The target is a stress-response A/B barrel domain-containing protein from Spizellomyces: MTVTHIVLFKVKPDIPPQQLAEFDTQVRSLKQVPGVQKLSFGPTFKTDRARGYTHALVVELPNQQALNDYAANEHHVTVIKNHIRPAVMEDGILAMDIEQ

The starting binder is an antibody Fv, numbered sequentially along each chain: VH: QVQLQQSGAEVMKPGASVKISCKGTGYSFTLSIIEWVKQRPGHGLERIGEIDFLDLKTNYNEKFRGKATFTADKSSKTAYMQLSSLTSEDSAVYYCARTWNTWIPFDYWGQGTSVTVSS VL: DVLMTQTPLSLPVSLGDQASISCRSSQSLLDSKGNNKLEWYLQKPGQSPKLLIYKASNRLSGVPDRFSGSGSGTDFTLKISRVEAEDLGVYYCFQSLQKPMTFGGGTKLEIK

Folding the sequences together gives this model.
Amino acid sequence: MTVTHIVLFKVKPDIPPQQLAEFDTQVRSLKQVPGVQKLSFGPTFKTDRARGYTHALVVELPNQQALNDYAANEHHVTVIKNHIRPAVMEDGILAMDIEQ
Amino acid sequence: QVQLQQSGAEVMKPGASVKISCKGTGYSFTLSIIEWVKQRPGHGLERIGEIDFLDLKTNYNEKFRGKATFTADKSSKTAYMQLSSLTSEDSAVYYCARTWNTWIPFDYWGQGTSVTVSS
Amino acid sequence: DVLMTQTPLSLPVSLGDQASISCRSSQSLLDSKGNNKLEWYLQKPGQSPKLLIYKASNRLSGVPDRFSGSGSGTDFTLKISRVEAEDLGVYYCFQSLQKPMTFGGGTKLEIK
Repeated sequence: MTVTHIVLFKVKPDIPPQQLAEFDTQVRSLKQVPGVQKLSFGPTFKTDRARGYTHALVVELPNQQALNDYAANEHHVTVIKNHIRPAVMEDGILAMDIEQ
Repeated sequence: QVQLQQSGAEVMKPGASVKISCKGTGYSFTLSIIEWVKQRPGHGLERIGEIDFLDLKTNYNEKFRGKATFTADKSSKTAYMQLSSLTSEDSAVYYCARTWNTWIPFDYWGQGTSVTVSS
Repeated sequence: DVLMTQTPLSLPVSLGDQASISCRSSQSLLDSKGNNKLEWYLQKPGQSPKLLIYKASNRLSGVPDRFSGSGSGTDFTLKISRVEAEDLGVYYCFQSLQKPMTFGGGTKLEIK
């Protein structure tokens, strides 16, 4: 069964524009991780029901093992440490995983 | 919402070892750095070091190298600190705390674990 | 090691007073981006420490605006404009720039 990995981010409201651009580039680079079938990422254009979340990441993977491999992947870890943690508020990650 | 729950108080003999657990809640906990802090009565707060849940890499204040050992288990959302070769100087309250990113350290703290080393 | 010196060690107040706590570091706490890597924590009696201020002057969400942090480099101040009973406890500054990262010795805010 394929896995859809969904992550919502609360990006810092006063993030410098250059840092925001780098965050966008680096999160999109997660499409390079082996097993990723599709990656969609961007800011929400409707904010009134977003509960403060500003961005969504949606990753399609072939199975749960691929999700585990994605989570442990060195590029993925590097993007989290260097680009997600600095850009995202302390309580600013919500994640869900579904099977289809 | 992050909450940290530590293991209970320990009364230990000199020379023994003790292992303190720190269990967290919330998705972001296993994406976080876990810090360990010592508080002796009358001595304030002293940072021991950290373990990063993402890659299980550790960093210790040199004062505690060889005394404290950090491990973590992502599946149980639990970090551990082992203190070895206990002496009376190790009698303290030990806290775990969460650091999400480098500009907001120690944003959530456990309730503390009292360790008493008695002869 | 960066030495963090807090003054006073004890600060007796009446409720409603203004309180001011000093923290001085033996080295500058400015990072390469111009941020002061200095935090303030409050430990209420019988409780764990809680973060109040990060990067010297930024209040954590949910911290009352009667708390304000100021200073740069080596000299930092935490002010409480009108002390309330819930503000009593021990205040610690913390430097997060240089390893090993270190706490100040604490300042006890207590009722006269």

The target site comprises helical Val77, Ile80, Lys81, Arg85 and Pro86, strand residue Ile93, and loop residues Lys12 and Val88 through Gly92. All structures and binding outcomes here are computed predictions, not measurements.

## Step 1

Are heavy-chain Asp52 to Trp and Leu54 to Tyr, both in CDR-H2, worth keeping?

No, predicted binding declines sharply. Asp52 originally forms salt bridges with target Lys81 and Arg85, while Leu54 rests against Val77, Ile80 and Lys81. The variant cannot be placed reliably; lost charge or added bulk could be responsible.

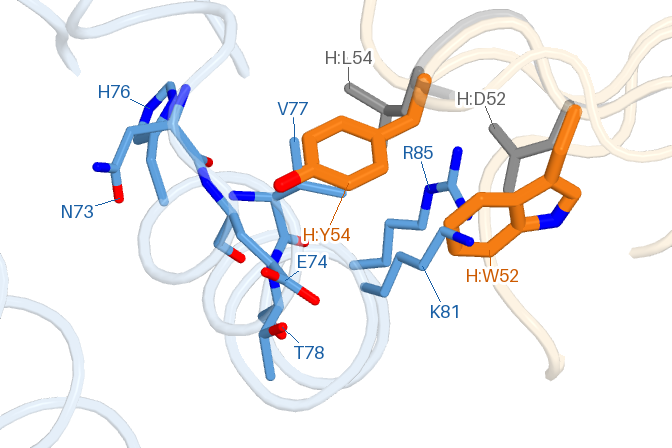
Heavy-chain Asp52 to Trp and Leu54 to Tyr are overlaid on the earlier pose near target Lys81 and Arg85, with old side chains gray, new ones orange and target residues blue. These views use one predicted model apiece and draw its polar contacts as dashes; the text counts only contacts that most of the models share.

## Step 2

In the model, do heavy-chain Leu54 to Val and Trp100 to Leu tighten or loosen the complex?

Neither; it is about unchanged. Val54 keeps target Val77 and Ile80 but loses Lys81. In CDR-H3, Leu100 retains Ile93 and trades tryptophan's Arg85 contact and hydrogen bond to Val88's backbone for packing against Val88. Smaller hydrophobic residues seem tolerable, but are not adopted.

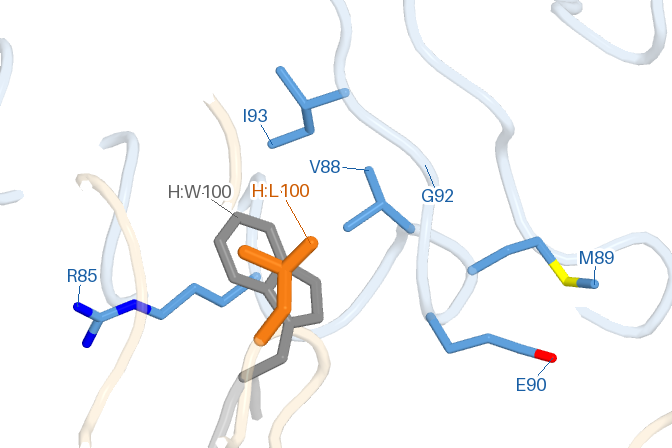
Heavy-chain Trp100 to Leu appears with target Arg85, Val88 and Ile93.

## Step 3

With heavy-chain Tyr27 to Leu and Thr30 to Gly in CDR-H1, is predicted binding stronger or weaker?

Stronger, and both edits carry forward. Tyr27 lies against target Ile93 and Ala95, whereas Leu27 only grazes Glu90 and Asp91. Position 30 makes no lasting contact either way. Heavy-chain Ser28 gains a hydrogen bond to Glu90's backbone, suggesting the loop settles more favorably.

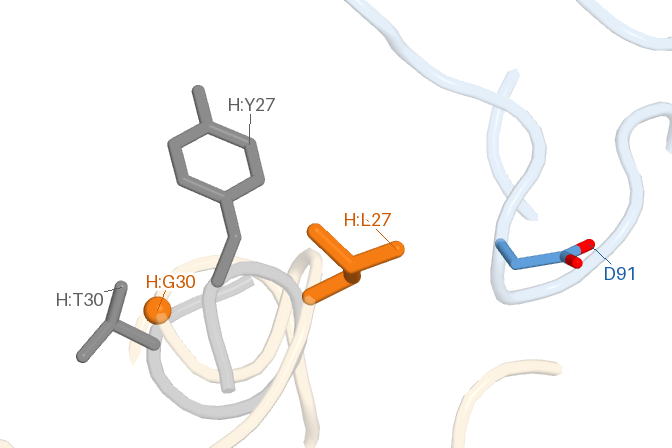
Heavy-chain Tyr27 to Leu and Thr30 to Gly appear near target Asp91, with the old binder overlaid on the new pose.

## Step 4

Where does heavy-chain Asn101 to Asp land relative to the best design so far?

Above it in predicted binding, so the edit stays. In CDR-H3, Asn101 only brushes target Arg85 and Pro86. Asp101 forms a salt bridge with Lys12 and packs against Pro86. Adding negative charge at nearly the same size probably explains the gain.

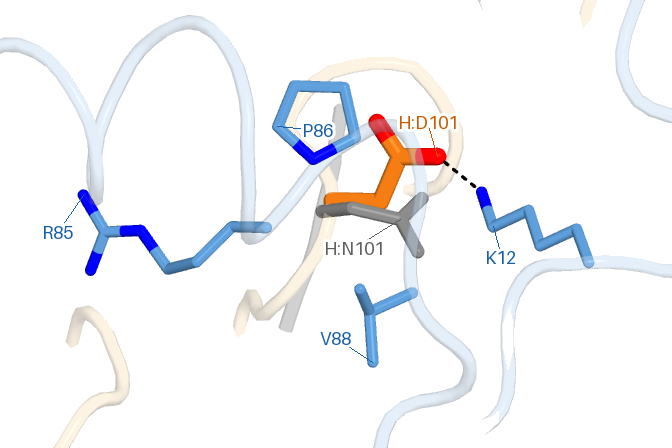
Heavy-chain Asn101 to Asp appears with target Lys12 and Pro86.

## Step 5

Does heavy-chain Asp55 to Glu in CDR-H2 improve or worsen predicted binding?

It worsens it greatly. Both acids form a salt bridge with target Lys81, so contacts do not explain the drop. The longer side chain may fit less comfortably.

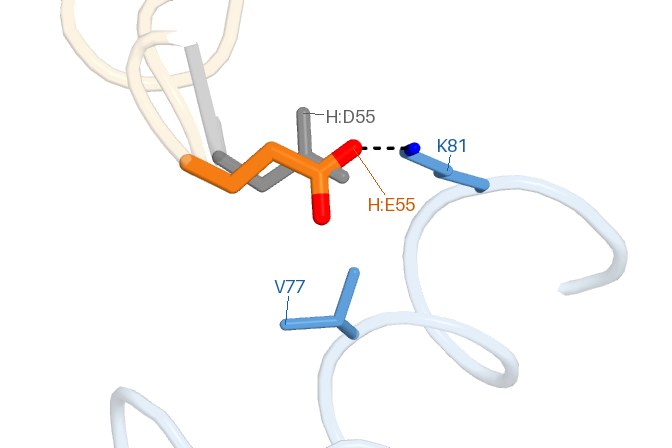
Heavy-chain Asp55 to Glu appears with target Val77 and Lys81.

## Step 6

Would heavy-chain Ser32 to Val and Ile33 to Trp be worth adopting?

No, modelled binding falls steeply. Before and after, CDR-H1 position 32 skims target Arg85 and position 33 packs against it. Extra bulk may crowd the loop, though the contacts reveal no cause.

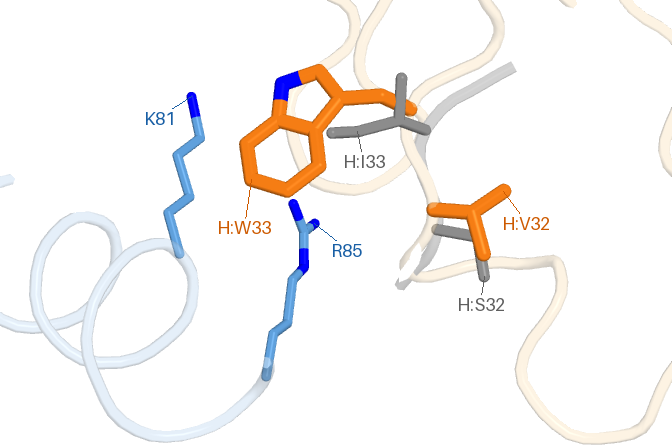
Heavy-chain Ser32 to Val and Ile33 to Trp appear with target Lys81 and Arg85.

## Step 7

Does light-chain Lys99 to Glu tighten or loosen the modelled complex?

Neither, and the edit is set aside. This CDR-L3 position has no consistent target contact with either residue, which probably explains why reversing its charge matters little.

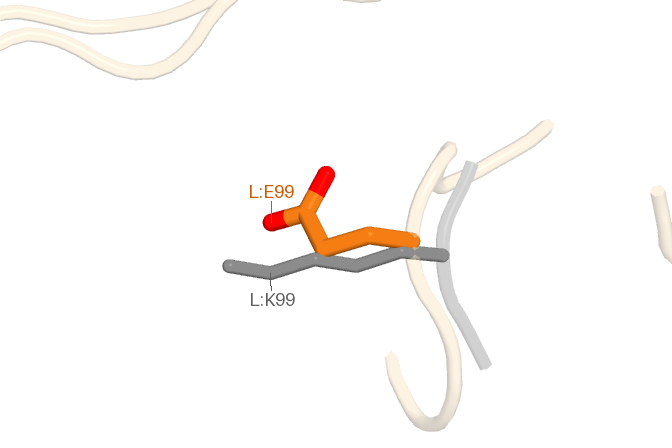
Light-chain Lys99 to Glu appears with no target residue close enough to draw.

## Step 8

Is binding expected to be stronger or weaker with heavy-chain Asp101 to Val?

Much weaker, and no dependable pose emerges. Valine cannot reproduce aspartate's salt bridge to target Lys12, and any packing against Pro86 apparently fails to compensate.

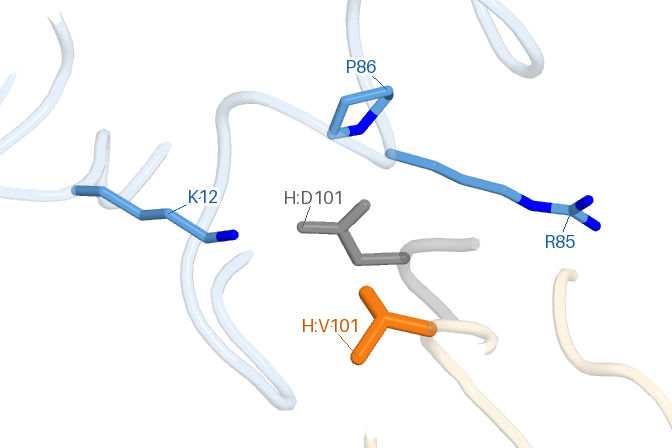
Heavy-chain Asp101 to Val appears with target Lys12, Arg85 and Pro86.

## Step 9

Where do heavy-chain Asp52 to Ser and Asp101 to Glu place predicted binding?

Far below the best design so far, with an uncertain pose. Serine removes the charge paired with target Lys81 and Arg85, while glutamate lengthens the acid facing Lys12. Either could be responsible.

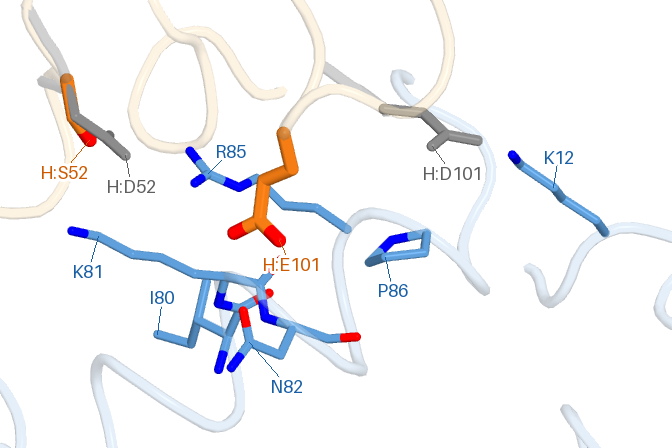
Heavy-chain Asp52 to Ser and Asp101 to Glu are overlaid on the earlier pose near target Lys12, Lys81 and Arg85.

## Step 10

Do heavy-chain Leu54 to Val, Asp55 to Gly and Ile104 to Asn improve or worsen modelled binding?

They worsen it severely. Positions 54 and 55 both lose target Lys81, and CDR-H3 position 104 loses its faint Lys12 contact. Heavy-chain Asp101 switches from Lys12 to Arg85, and Trp100 loses its hydrogen bond to Val88. Since Val54 is tolerated in step 2, the other edits are likelier causes.

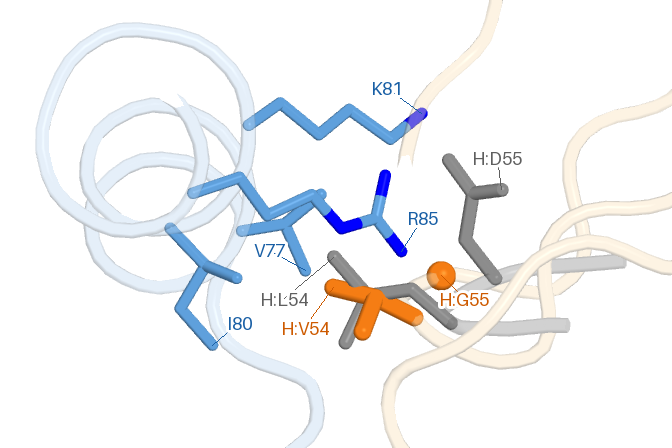
Heavy-chain Leu54 to Val and Asp55 to Gly appear with target Val77, Ile80 and Lys81.

## Step 11

Are heavy-chain Asp55 to Tyr and Tyr108 to Arg worth keeping?

No, predicted binding declines. Tyr55 exchanges the salt bridge to target Lys81 for packing against His76, Val77 and Ile80. Lys81 also loses heavy-chain Asp52 and Leu54, pairing with Glu50 instead, apparently an inadequate replacement. CDR-H3 position 108 only grazes target Glu90 either way.

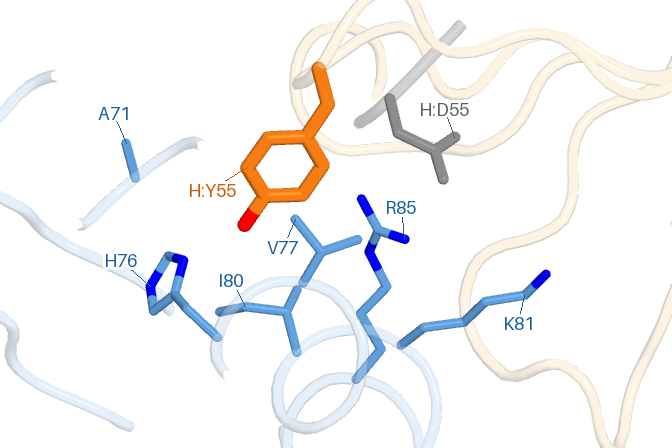
Heavy-chain Asp55 to Tyr appears with target His76, Val77, Ile80 and Lys81.

## Step 12

Do heavy-chain Ser32 to Ala and Asp107 to Ser, with light-chain Lys99 to Glu, tighten or loosen the modelled complex?

They tighten it, and all three carry forward. In CDR-H3, Asp107 has no stable contact, whereas Ser107 hydrogen-bonds to target Glu90. Position 32 still skims Arg85, and light-chain position 99 still makes no steady contact. A neutral donor plausibly suits Glu90 better than another acid, though this edit is not tested alone.

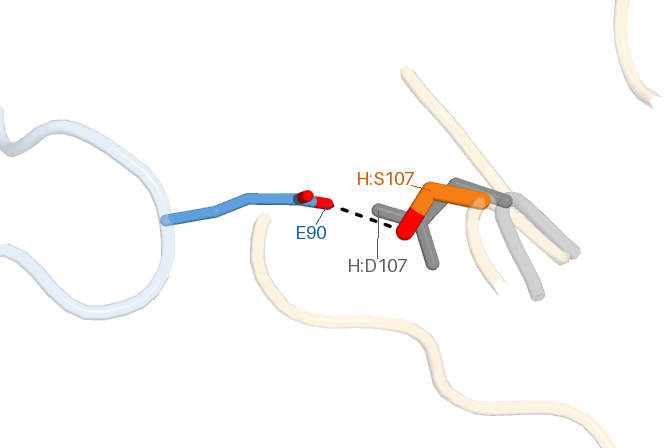
Heavy-chain Asp107 to Ser appears with target Glu90.

## Step 13

With heavy-chain Leu31 to Asp, Ala32 to Trp and Tyr108 to Asn, is predicted binding stronger or weaker?

Weaker. CDR-H1 position 31 keeps its backbone hydrogen bond to target Arg85, which position 32 still only brushes. Asn108 gives up most of tyrosine's packing against Glu90, and heavy-chain Ser107 loses its hydrogen bond there, possibly explaining the decline.

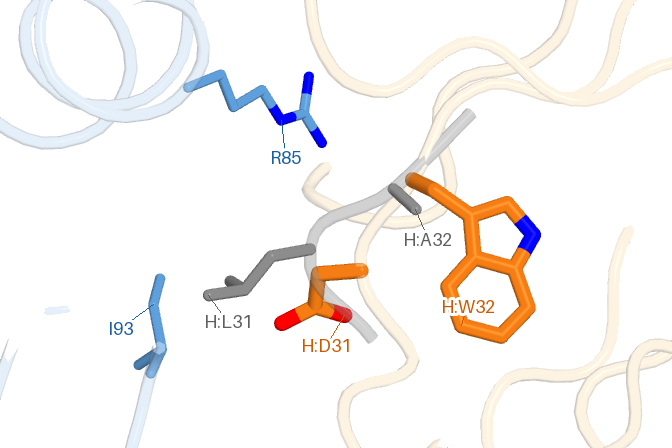
Heavy-chain Leu31 to Asp and Ala32 to Trp appear with target Arg85 and Ile93.

## Step 14

Where does heavy-chain Asp52 to Gln land relative to the best design so far?

Far below it in predicted binding. Glutamine packs against target Lys81 and hydrogen-bonds to Arg85, but both salt bridges vanish, as does heavy-chain Ser107's bond to Glu90. Neutral contacts seem a poor substitute for charge here.

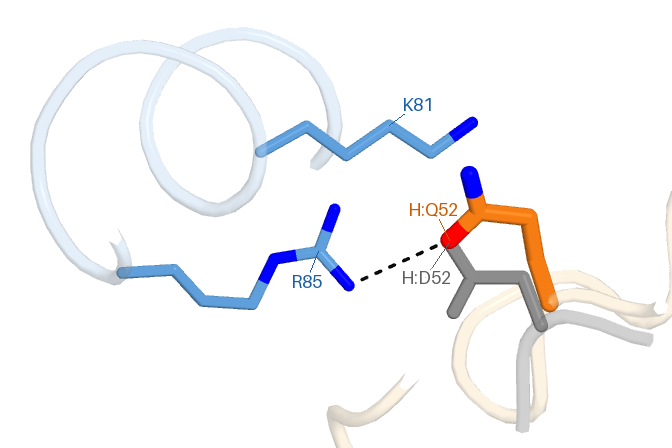
Heavy-chain Asp52 to Gln appears with target Lys81 and Arg85.

## Step 15

Do heavy-chain Gly26 to Glu and Arg98 to Trp improve or worsen computed binding?

They worsen it. CDR-H1 position 26 loses a faint contact with target Asp91, and CDR-H3 position 98 grazes Glu90 either way. Heavy-chain Ser28 and Tyr108 gain hydrogen bonds to Glu90, so contacts leave the decline unexplained. Making the binder more negative near these target acids may contribute.

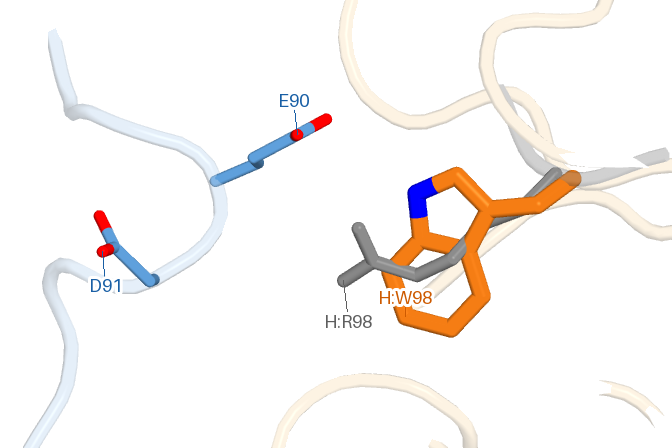
Heavy-chain Arg98 to Trp appears with target Glu90 and Asp91.

## Step 16

Would heavy-chain Asp52 to Ser and Asp101 to Asn be worth adopting?

No, predicted binding drops sharply, and the pose becomes unreliable. The edits remove the charges paired with target Lys81, Arg85 and Lys12. Steps 4 and 14 suggest both losses matter.

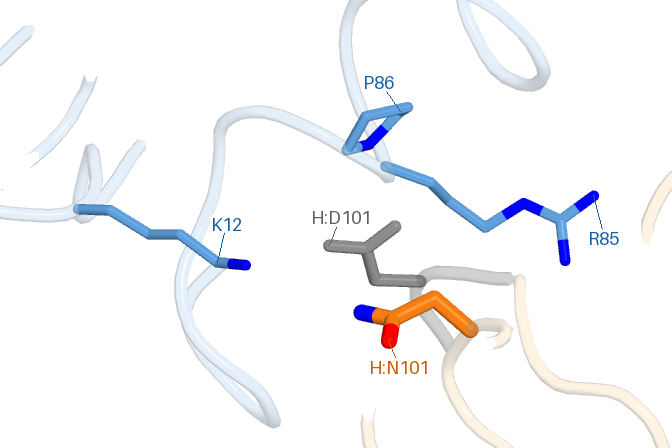
Heavy-chain Asp101 to Asn appears with target Lys12, Arg85 and Pro86.

## What the target favors

The best design comes from step 12, with a confidently modelled interface and far better predicted binding than the start. It carries heavy-chain Leu27, Gly30, Ala32, Asp101 and Ser107, plus light-chain Glu99: VH: QVQLQQSGAEVMKPGASVKISCKGTGLSFGLAIIEWVKQRPGHGLERIGEIDFLDLKTNYNEKFRGKATFTADKSSKTAYMQLSSLTSEDSAVYYCARTWDTWIPFSYWGQGTSVTVSS VL: DVLMTQTPLSLPVSLGDQASISCRSSQSLLDSKGNNKLEWYLQKPGQSPKLLIYKASNRLSGVPDRFSGSGSGTDFTLKISRVEAEDLGVYYCFQSLQEPMTFGGGTKLEIK

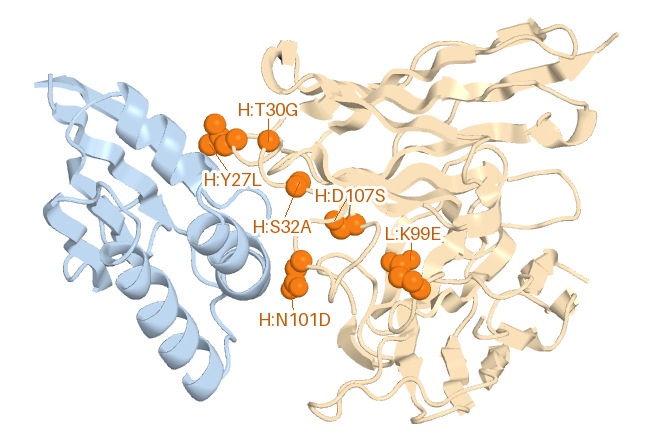
The final complex shows the target in pale blue, the binder in pale orange and changed side chains as orange spheres.

The predictions favor three short heavy-chain acids facing the target's positive charges: Asp52 against Lys81 and Arg85, Asp55 against Lys81, and Asp101 against Lys12. Hydrophobic side chains suit heavy-chain position 54, beside target Val77 and Ile80, and position 100, beside Ile93. Near target Glu90 and Asp91, the favored design uses neutral heavy-chain partners, with Ser28 and Ser107 hydrogen-bonding and Tyr108 packing.

The models argue against neutralizing the three aspartates or lengthening Asp55. More tentatively, since those edits come in combinations, they disfavor bulk at heavy-chain positions 32 and 33 and added negative charge near the target's acidic loop.